User: The target is a co-chaperone DjlA N-terminal domain-containing protein from Rhodobacterales.

Target sequence: MFSELLTRLTQPRPLPLPDTDARLALAALLVRVAKSDNNFAFEEVRQIDRILAERYGLSPVAAAKLRAQAQKMEPQAPATADFARSVKAAVPYADRSAVVAALWSVIVSDGAEKPEEAVVLAEIAGVLGVSTEDLEKG

Starting nanobody: QVQLVETGGGLVQPGGSLKLSCAASGSSISKYSTGWYRQAPGKQRELVATMNTYGQSYSEDSVKGRFTISRDNAKNTVYLQMNSLKPEDTAVYYCNADNVYYPGSDYWGQGTQVTVSS

Predicted complex (target, then binder):
Amino acid sequence: MFSELLTRLTQPRPLPLPDTDARLALAALLVRVAKSDNNFAFEEVRQIDRILAERYGLSPVAAAKLRAQAQKMEPQAPATADFARSVKAAVPYADRSAVVAALWSVIVSDGAEKPEEAVVLAEIAGVLGVSTEDLEKG
Amino acid sequence: QVQLVETGGGLVQPGGSLKLSCAASGSSISKYSTGWYRQAPGKQRELVATMNTYGQSYSEDSVKGRFTISRDNAKNTVYLQMNSLKPEDTAVYYCNADNVYYPGSDYWGQGTQVTVSS
Repeated sequence: MFSELLTRLTQPRPLPLPDTDARLALAALLVRVAKSDNNFAFEEVRQIDRILAERYGLSPVAAAKLRAQAQKMEPQAPATADFARSVKAAVPYADRSAVVAALWSVIVSDGAEKPEEAVVLAEIAGVLGVSTEDLEKG
Repeated sequence: QVQLVETGGGLVQPGGSLKLSCAASGSSISKYSTGWYRQAPGKQRELVATMNTYGQSYSEDSVKGRFTISRDNAKNTVYLQMNSLKPEDTAVYYCNADNVYYPGSDYWGQGTQVTVSS
């Protein structure tokens, strides 16, 4: 199901993704961040669905379906830095801070940011060229 | 912090139309994902229609083609145009504004009653 997308995500120079693959890749990155503390809570699931619905104009059911597809793909996705580079290629420059904010919002959705999640977020933000210091201000 | 006030509800005959308004104050509505929800007696609150911060909209199948969400950023107001109303549309209608990137930062109006009855 995901083999062609996964191949594109592992290329040394990522190419632009089609919109449907870009949505799945971002959803999978959100899932990866949510799972980084080995605890995929209900609040994180709900927050991912809210983000996907907001970014892509999706119904609640369509957002949940996309997240479920992302949950199946995520264990097969490349290491976080390579994955983030491929997502970076699929996201316009103007939207990169919004992606980092989305990732942060998943992390804090069930409470305080955990050390494991902070490390993963910092790695992704670094690849995207976005500071994490101002996220809490909105 | 945004405060939301719904108006435009009332009693209407089947087949009729209403336009609900949701006036926002305290913050610009344009920074929120906005939506209309409804709650009939004895039922859970359900989504009716939403509009994201990019202006893309979604409507539930039960109201698709009959209800249209819109937003006027200059008036800081969200609307729900309701056409071809049916008795099953009877409910309290709530406006919602959601700052998606800040969990727990969603705001609700007090609701406006819509009653569709012959």

Every structure and every gain or loss described here is computed, not measured.

What does tryptophan in place of the binder's Tyr58 do?

Model: Predicted affinity rises, making this mutant the current lead. Both rings at this CDR2 position rest against target Ser59 and Pro60, so the larger one may simply cover that patch better.

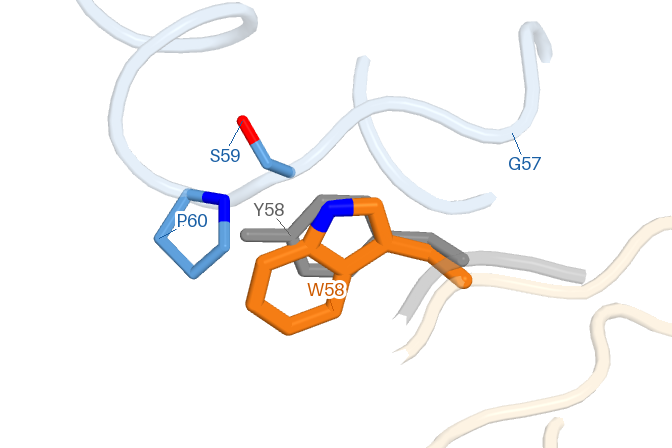
Tryptophan (orange) in place of binder Tyr58 (gray), with target Gly57, Ser59 and Pro60 (blue). Here and below, any dashes link polar atoms that lie close in one sampled model; only those that persist from model to model count as bonds in the text.

User: What about glutamine in place of Asn52 and aspartate in place of Tyr102?

Model: Predicted affinity falls sharply. In the current lead, binder Asn52 in CDR2 hydrogen-bonds to the backbone of target Glu54, while Tyr102 in CDR3 lies against target Trp104 and Gly138. The mutant cannot be placed reliably, so its new contacts are unknown.

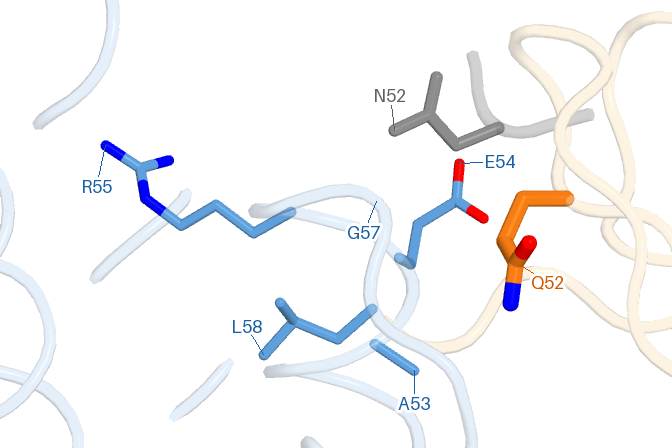
Glutamine in place of binder Asn52, with target Ala53, Glu54 and Gly57.

User: And tyrosine in place of Val100, with isoleucine in place of Pro103?

Model: These CDR3 edits are expected to hurt badly. Binder Val100 touches target Arg50, Ile51 and Glu54, and Pro103 sits against target Ser105, Val108 and Ser109. No dependable pose emerges; extra bulk or the loss of proline's rigidity could be responsible.

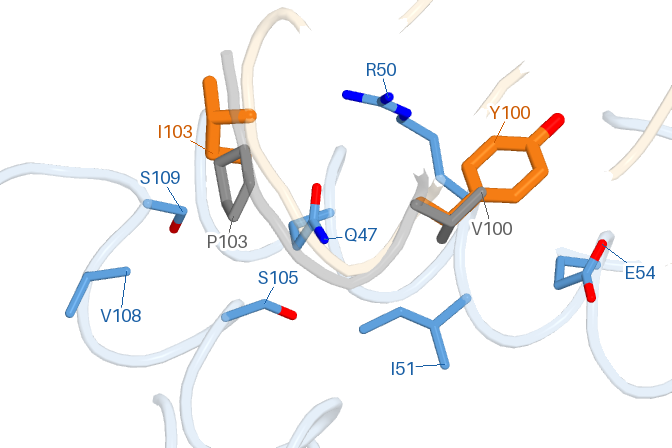
Tyrosine and isoleucine in place of binder Val100 and Pro103, with target Ile51, Glu54 and Ser105.

User: Suppose those two edits come with lysine in place of Tyr101?

Model: Again predicted affinity falls steeply, and the current lead stays. This also removes a binder ring that meets target Ile51, Ala101 and Ala102, and the binding geometry remains uncertain.

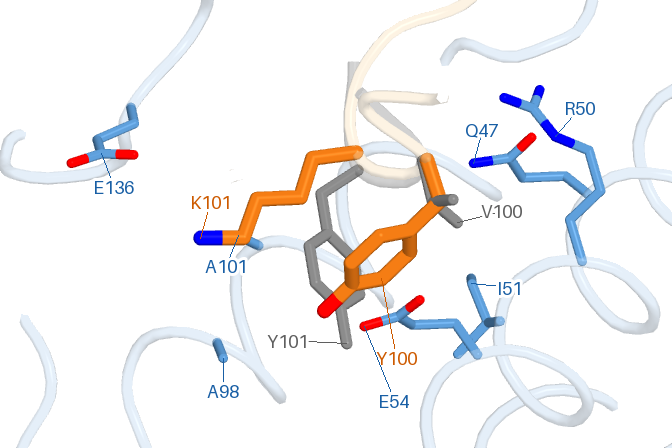
Tyrosine and lysine in place of binder Val100 and Tyr101, with target Ile51, Ala98 and Ala101.

User: How about tryptophan in place of Asp98, glutamate in place of Val100 and asparagine in place of Tyr102?

Model: The set is expected to hurt greatly, and yields no credible pose. CDR3 gives up Asp98's salt bridge to target Arg50 and two packing side chains. The new glutamate might also repel target Glu54.

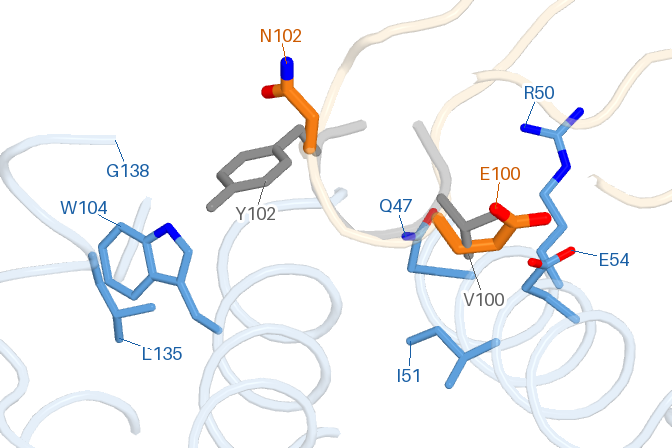
Glutamate and asparagine in place of binder Val100 and Tyr102, with target Glu54, Trp104 and Gly138.

User: What comes of threonine in place of Gln56, phenylalanine in place of Asp98 and lysine in place of Tyr101?

Model: Predicted affinity rises, and all three join the current lead. In CDR2, Thr56 settles against target Gly57, which glutamine only grazes. Binder Phe98 lies against target Arg50, whose salt bridge passes from binder Asp98 to Asp106, and binder Tyr54 gains contact with target Glu54. Adding packing while keeping the arginine paired may outweigh the losses: binder Lys101 merely brushes target Ser105, and Tyr102 leaves target Trp104.

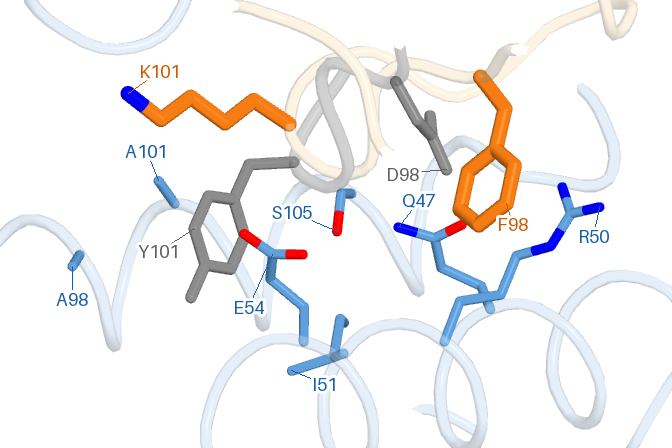
Lysine and phenylalanine in place of binder Tyr101 and Asp98, with target Arg50, Ile51 and Ser105.

User: And glutamate in place of Val100, with valine in place of Tyr102?

Model: Predicted affinity falls a long way, with no trustworthy pose. The binder loses the ring touching target Gly138, and an acid again replaces the valine beside target Ile51 and Glu54, plausibly a poor home for negative charge.

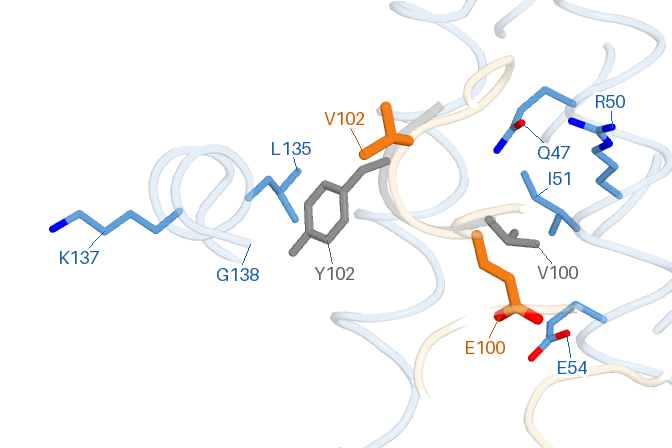
Glutamate and valine in place of binder Val100 and Tyr102, overlaid on the earlier pose, with target Ile51, Glu54 and Gly138.

User: What about serine in place of Thr53, lysine in place of Tyr54 and isoleucine in place of Pro103?

Model: Together they are expected to hurt severely. The binder's CDR2 residues Thr53 and Tyr54 both contact target Glu54, the threonine with hydrogen bonds, while Pro103 fits against the target helix around Ser105. The mutant's placement is unresolved, and no edit can be singled out.

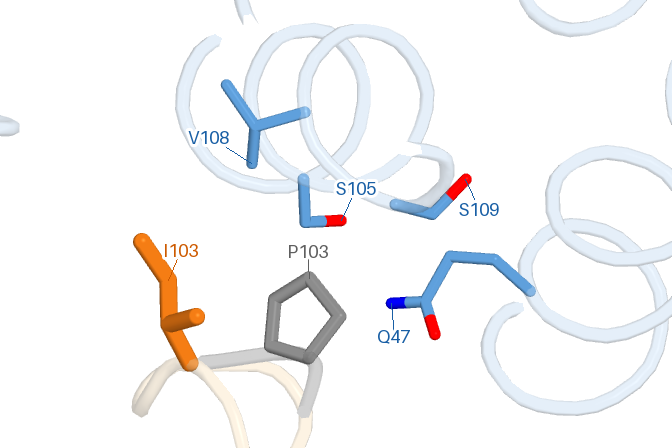
Isoleucine in place of binder Pro103, overlaid on the earlier pose, with target Gln47, Ser105, Val108 and Ser109.

User: How does lysine in place of Tyr54 fare with tyrosine in place of Val100?

Model: The pair is expected to help, and both enter the current lead. Binder Tyr100 keeps valine's contacts with target Ile51 and Glu54, gives up Gln47 and Arg50, reaches Ala98 and Ala102, and hydrogen-bonds to Arg55. The pose shifts: binder Lys54 meets target Gly57 rather than Glu54, and framework Tyr37 hydrogen-bonds to target Arg46.

A ring spanning two target helices may explain the gain. The earlier losing mutants with either edit all carry Ile103, which casts suspicion on replacing the proline, though their backgrounds differ too.

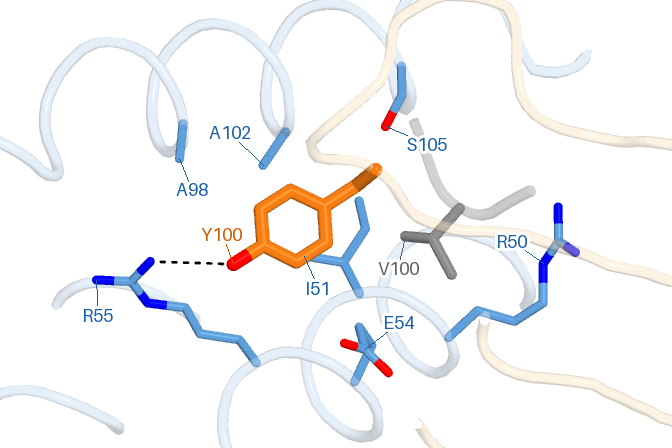
Tyrosine in place of binder Val100, with target Ile51, Glu54, Arg55, Ala98 and Ala102.

User: What does tryptophan in place of Asn52 do?

Model: Predicted affinity falls, so the edit is dropped. The ring spreads over target Ala53, Glu54, Gly57 and Leu58, but loses asparagine's hydrogen bond to the Leu58 backbone. Despite gains elsewhere, binder Thr53 loses its backbone hydrogen bond to target Glu54, and Tyr37 its bond to target Arg46. The bulk may displace other contacts.

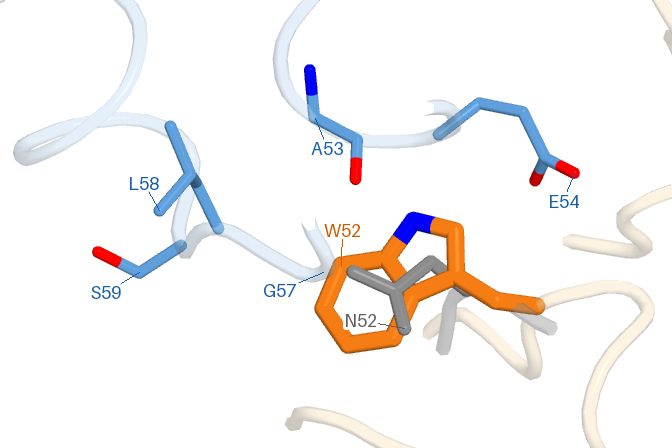
Tryptophan in place of binder Asn52, with target Ala53, Glu54, Gly57 and Leu58.

User: And aspartate in place of Asn99, glutamine in place of Gly104 and asparagine in place of Asp106?

Model: These CDR3 edits are expected to hurt heavily, leaving no convincing pose. They put an acid where binder Asn99 touches target Glu54 and remove the charge paired with target Arg50. Binder Gly104 has no consistent contact, but might help the loop turn.

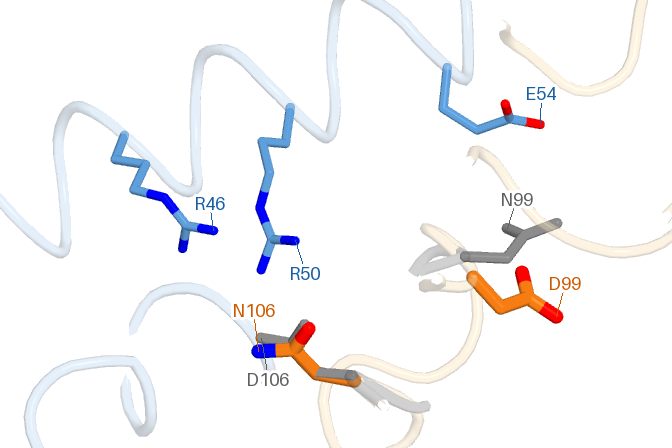
Asparagine and aspartate in place of binder Asp106 and Asn99, overlaid on the earlier pose, with target Arg46, Arg50 and Glu54.

User: What about tyrosine in place of Thr53, lysine in place of Trp58 and histidine in place of Tyr100?

Model: Predicted affinity falls far below the current lead's. Three binder anchors change at once: Thr53 on target Glu54, Trp58 around target Pro60, and Tyr100 between the helices. Where the replacements sit is unclear.

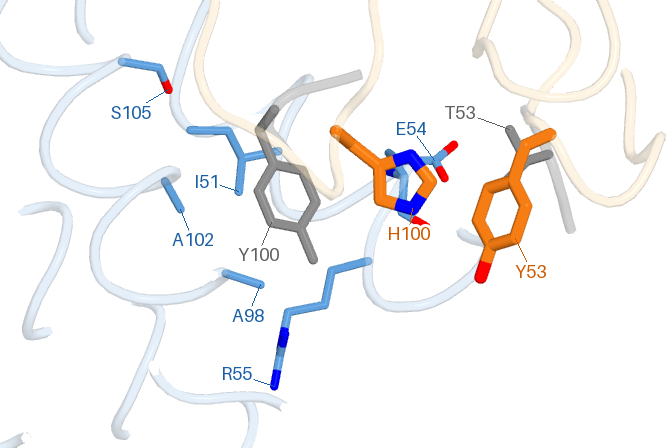
Histidine and tyrosine in place of binder Tyr100 and Thr53, overlaid on the earlier pose, with target Ile51, Glu54 and Arg55.

User: How about serine in place of Thr53, tyrosine in place of Lys54 and asparagine in place of Asp106?

Model: A large fall in predicted affinity follows, without a reliable pose. Binder Lys54 touches target Gly57, but earlier leads tolerate tyrosine there. Likelier causes are losing the salt bridge to target Arg50 or loosening threonine's fit against target Glu54.

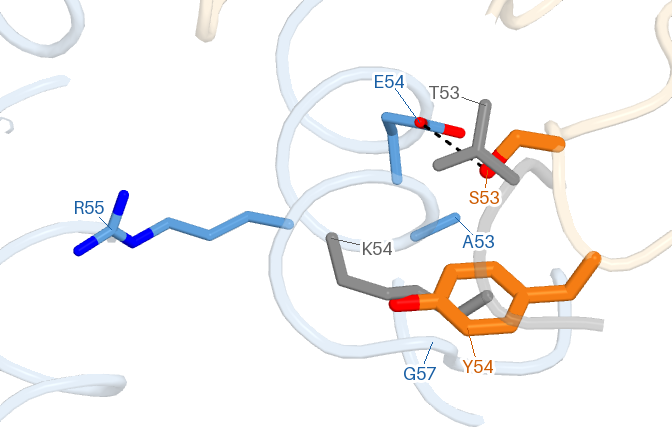
Tyrosine and serine in place of binder Lys54 and Thr53, with target Ala53, Glu54 and Gly57.

User: What happens with leucine in place of Asn52, isoleucine in place of Tyr102 and glutamate in place of Asp106?

Model: Predicted affinity rises, and the current lead takes all three. In a shifted pose, binder Leu52 trades hydrogen bonds to the target backbone for packing against Ala53 and Gly57. Binder Ile102 reaches target Glu136 and Lys137, whereas the outgoing tyrosine has no stable partner. Binder Glu106 keeps the salt bridge to target Arg50, adds one to Arg46 and hydrogen-bonds to Gln47, though it approaches the like-charged Glu43. Its longer reach may help, but the credit belongs to the set.

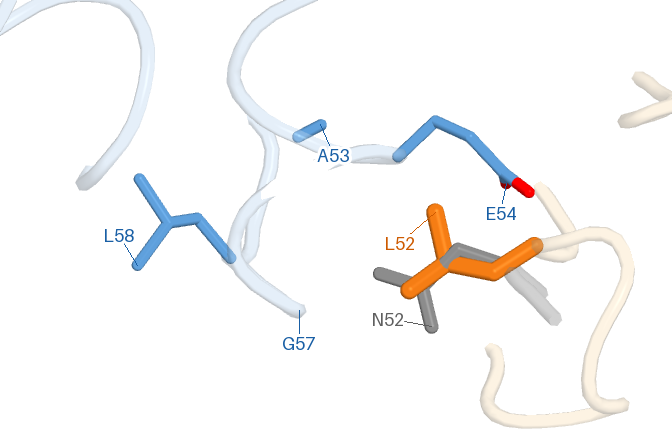
Leucine in place of binder Asn52, with target Ala53, Glu54, Gly57 and Leu58.

User: And aspartate in place of Phe98, valine in place of Tyr100 and tyrosine in place of Ile102?

Model: Restoring these starting residues is expected to hurt greatly, so the current lead stands. Binder Asp98 regains its salt bridge to target Arg50 but lacks phenylalanine's contacts with Gln47, Ile51 and Ser105. Binder Val100 falls short of target Arg55, Ala98 and Ala102, while Tyr102 keeps isoleucine's partners and adds target Gly138. This suggests that aromatic packing at 98 and 100 outweighs the recovered contacts.

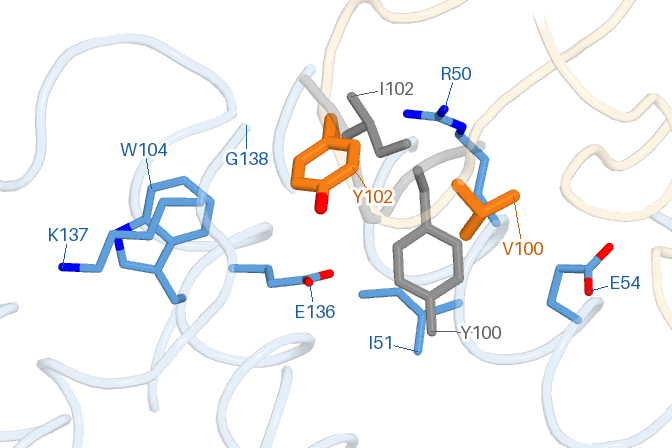
Valine and tyrosine in place of binder Tyr100 and Ile102, the old binder overlaid on the new pose, with target Ile51, Glu54, Glu136 and Gly138.

User: Which design is best overall, and what does this target want?

Model: The best carries Leu52, Lys54, Thr56, Trp58, Phe98, Tyr100, Lys101, Ile102 and Glu106. Its predicted affinity is far above the starting nanobody's, and its interface is confidently modelled.

Final sequence: QVQLVETGGGLVQPGGSLKLSCAASGSSISKYSTGWYRQAPGKQRELVATMLTKGTSWSEDSVKGRFTISRDNAKNTVYLQMNSLKPEDTAVYYCNAFNYKIPGSEYWGQGTQVTVSS

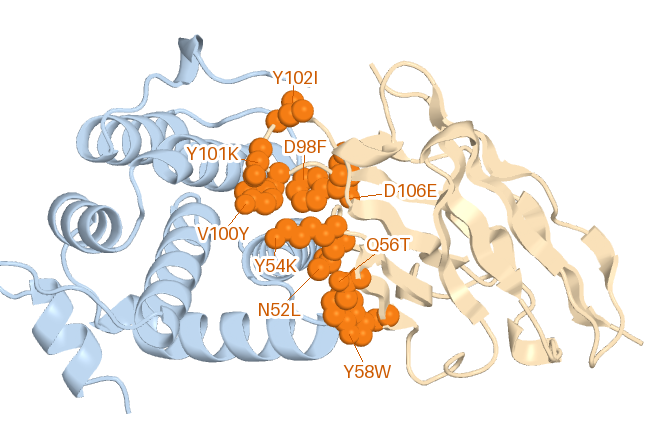
The whole final complex, with the target pale blue, the binder pale orange and side chains that differ from the start as orange spheres.

The predictions favor a CDR3 with aromatic rings at 98 and 100, covering the target helices around Ile51 and Ala102, and an acid at 106 to pair with target Arg46 and Arg50. They also favor proline at 103, against target Ala101 and Trp104, and a sizeable hydrophobic residue at 102. In CDR2, they favor threonine at 53 to hydrogen-bond with target Glu54, tryptophan at 58 over target Pro60, and a medium-sized side chain at 52.

They disfavor tryptophan at binder position 52, and combinations that put an acid at 99 or 100, neutralize 106, or replace Thr53 or Pro103. Only the tryptophan edits at 52 and 58 are made alone, so the other preferences are inferences from grouped edits.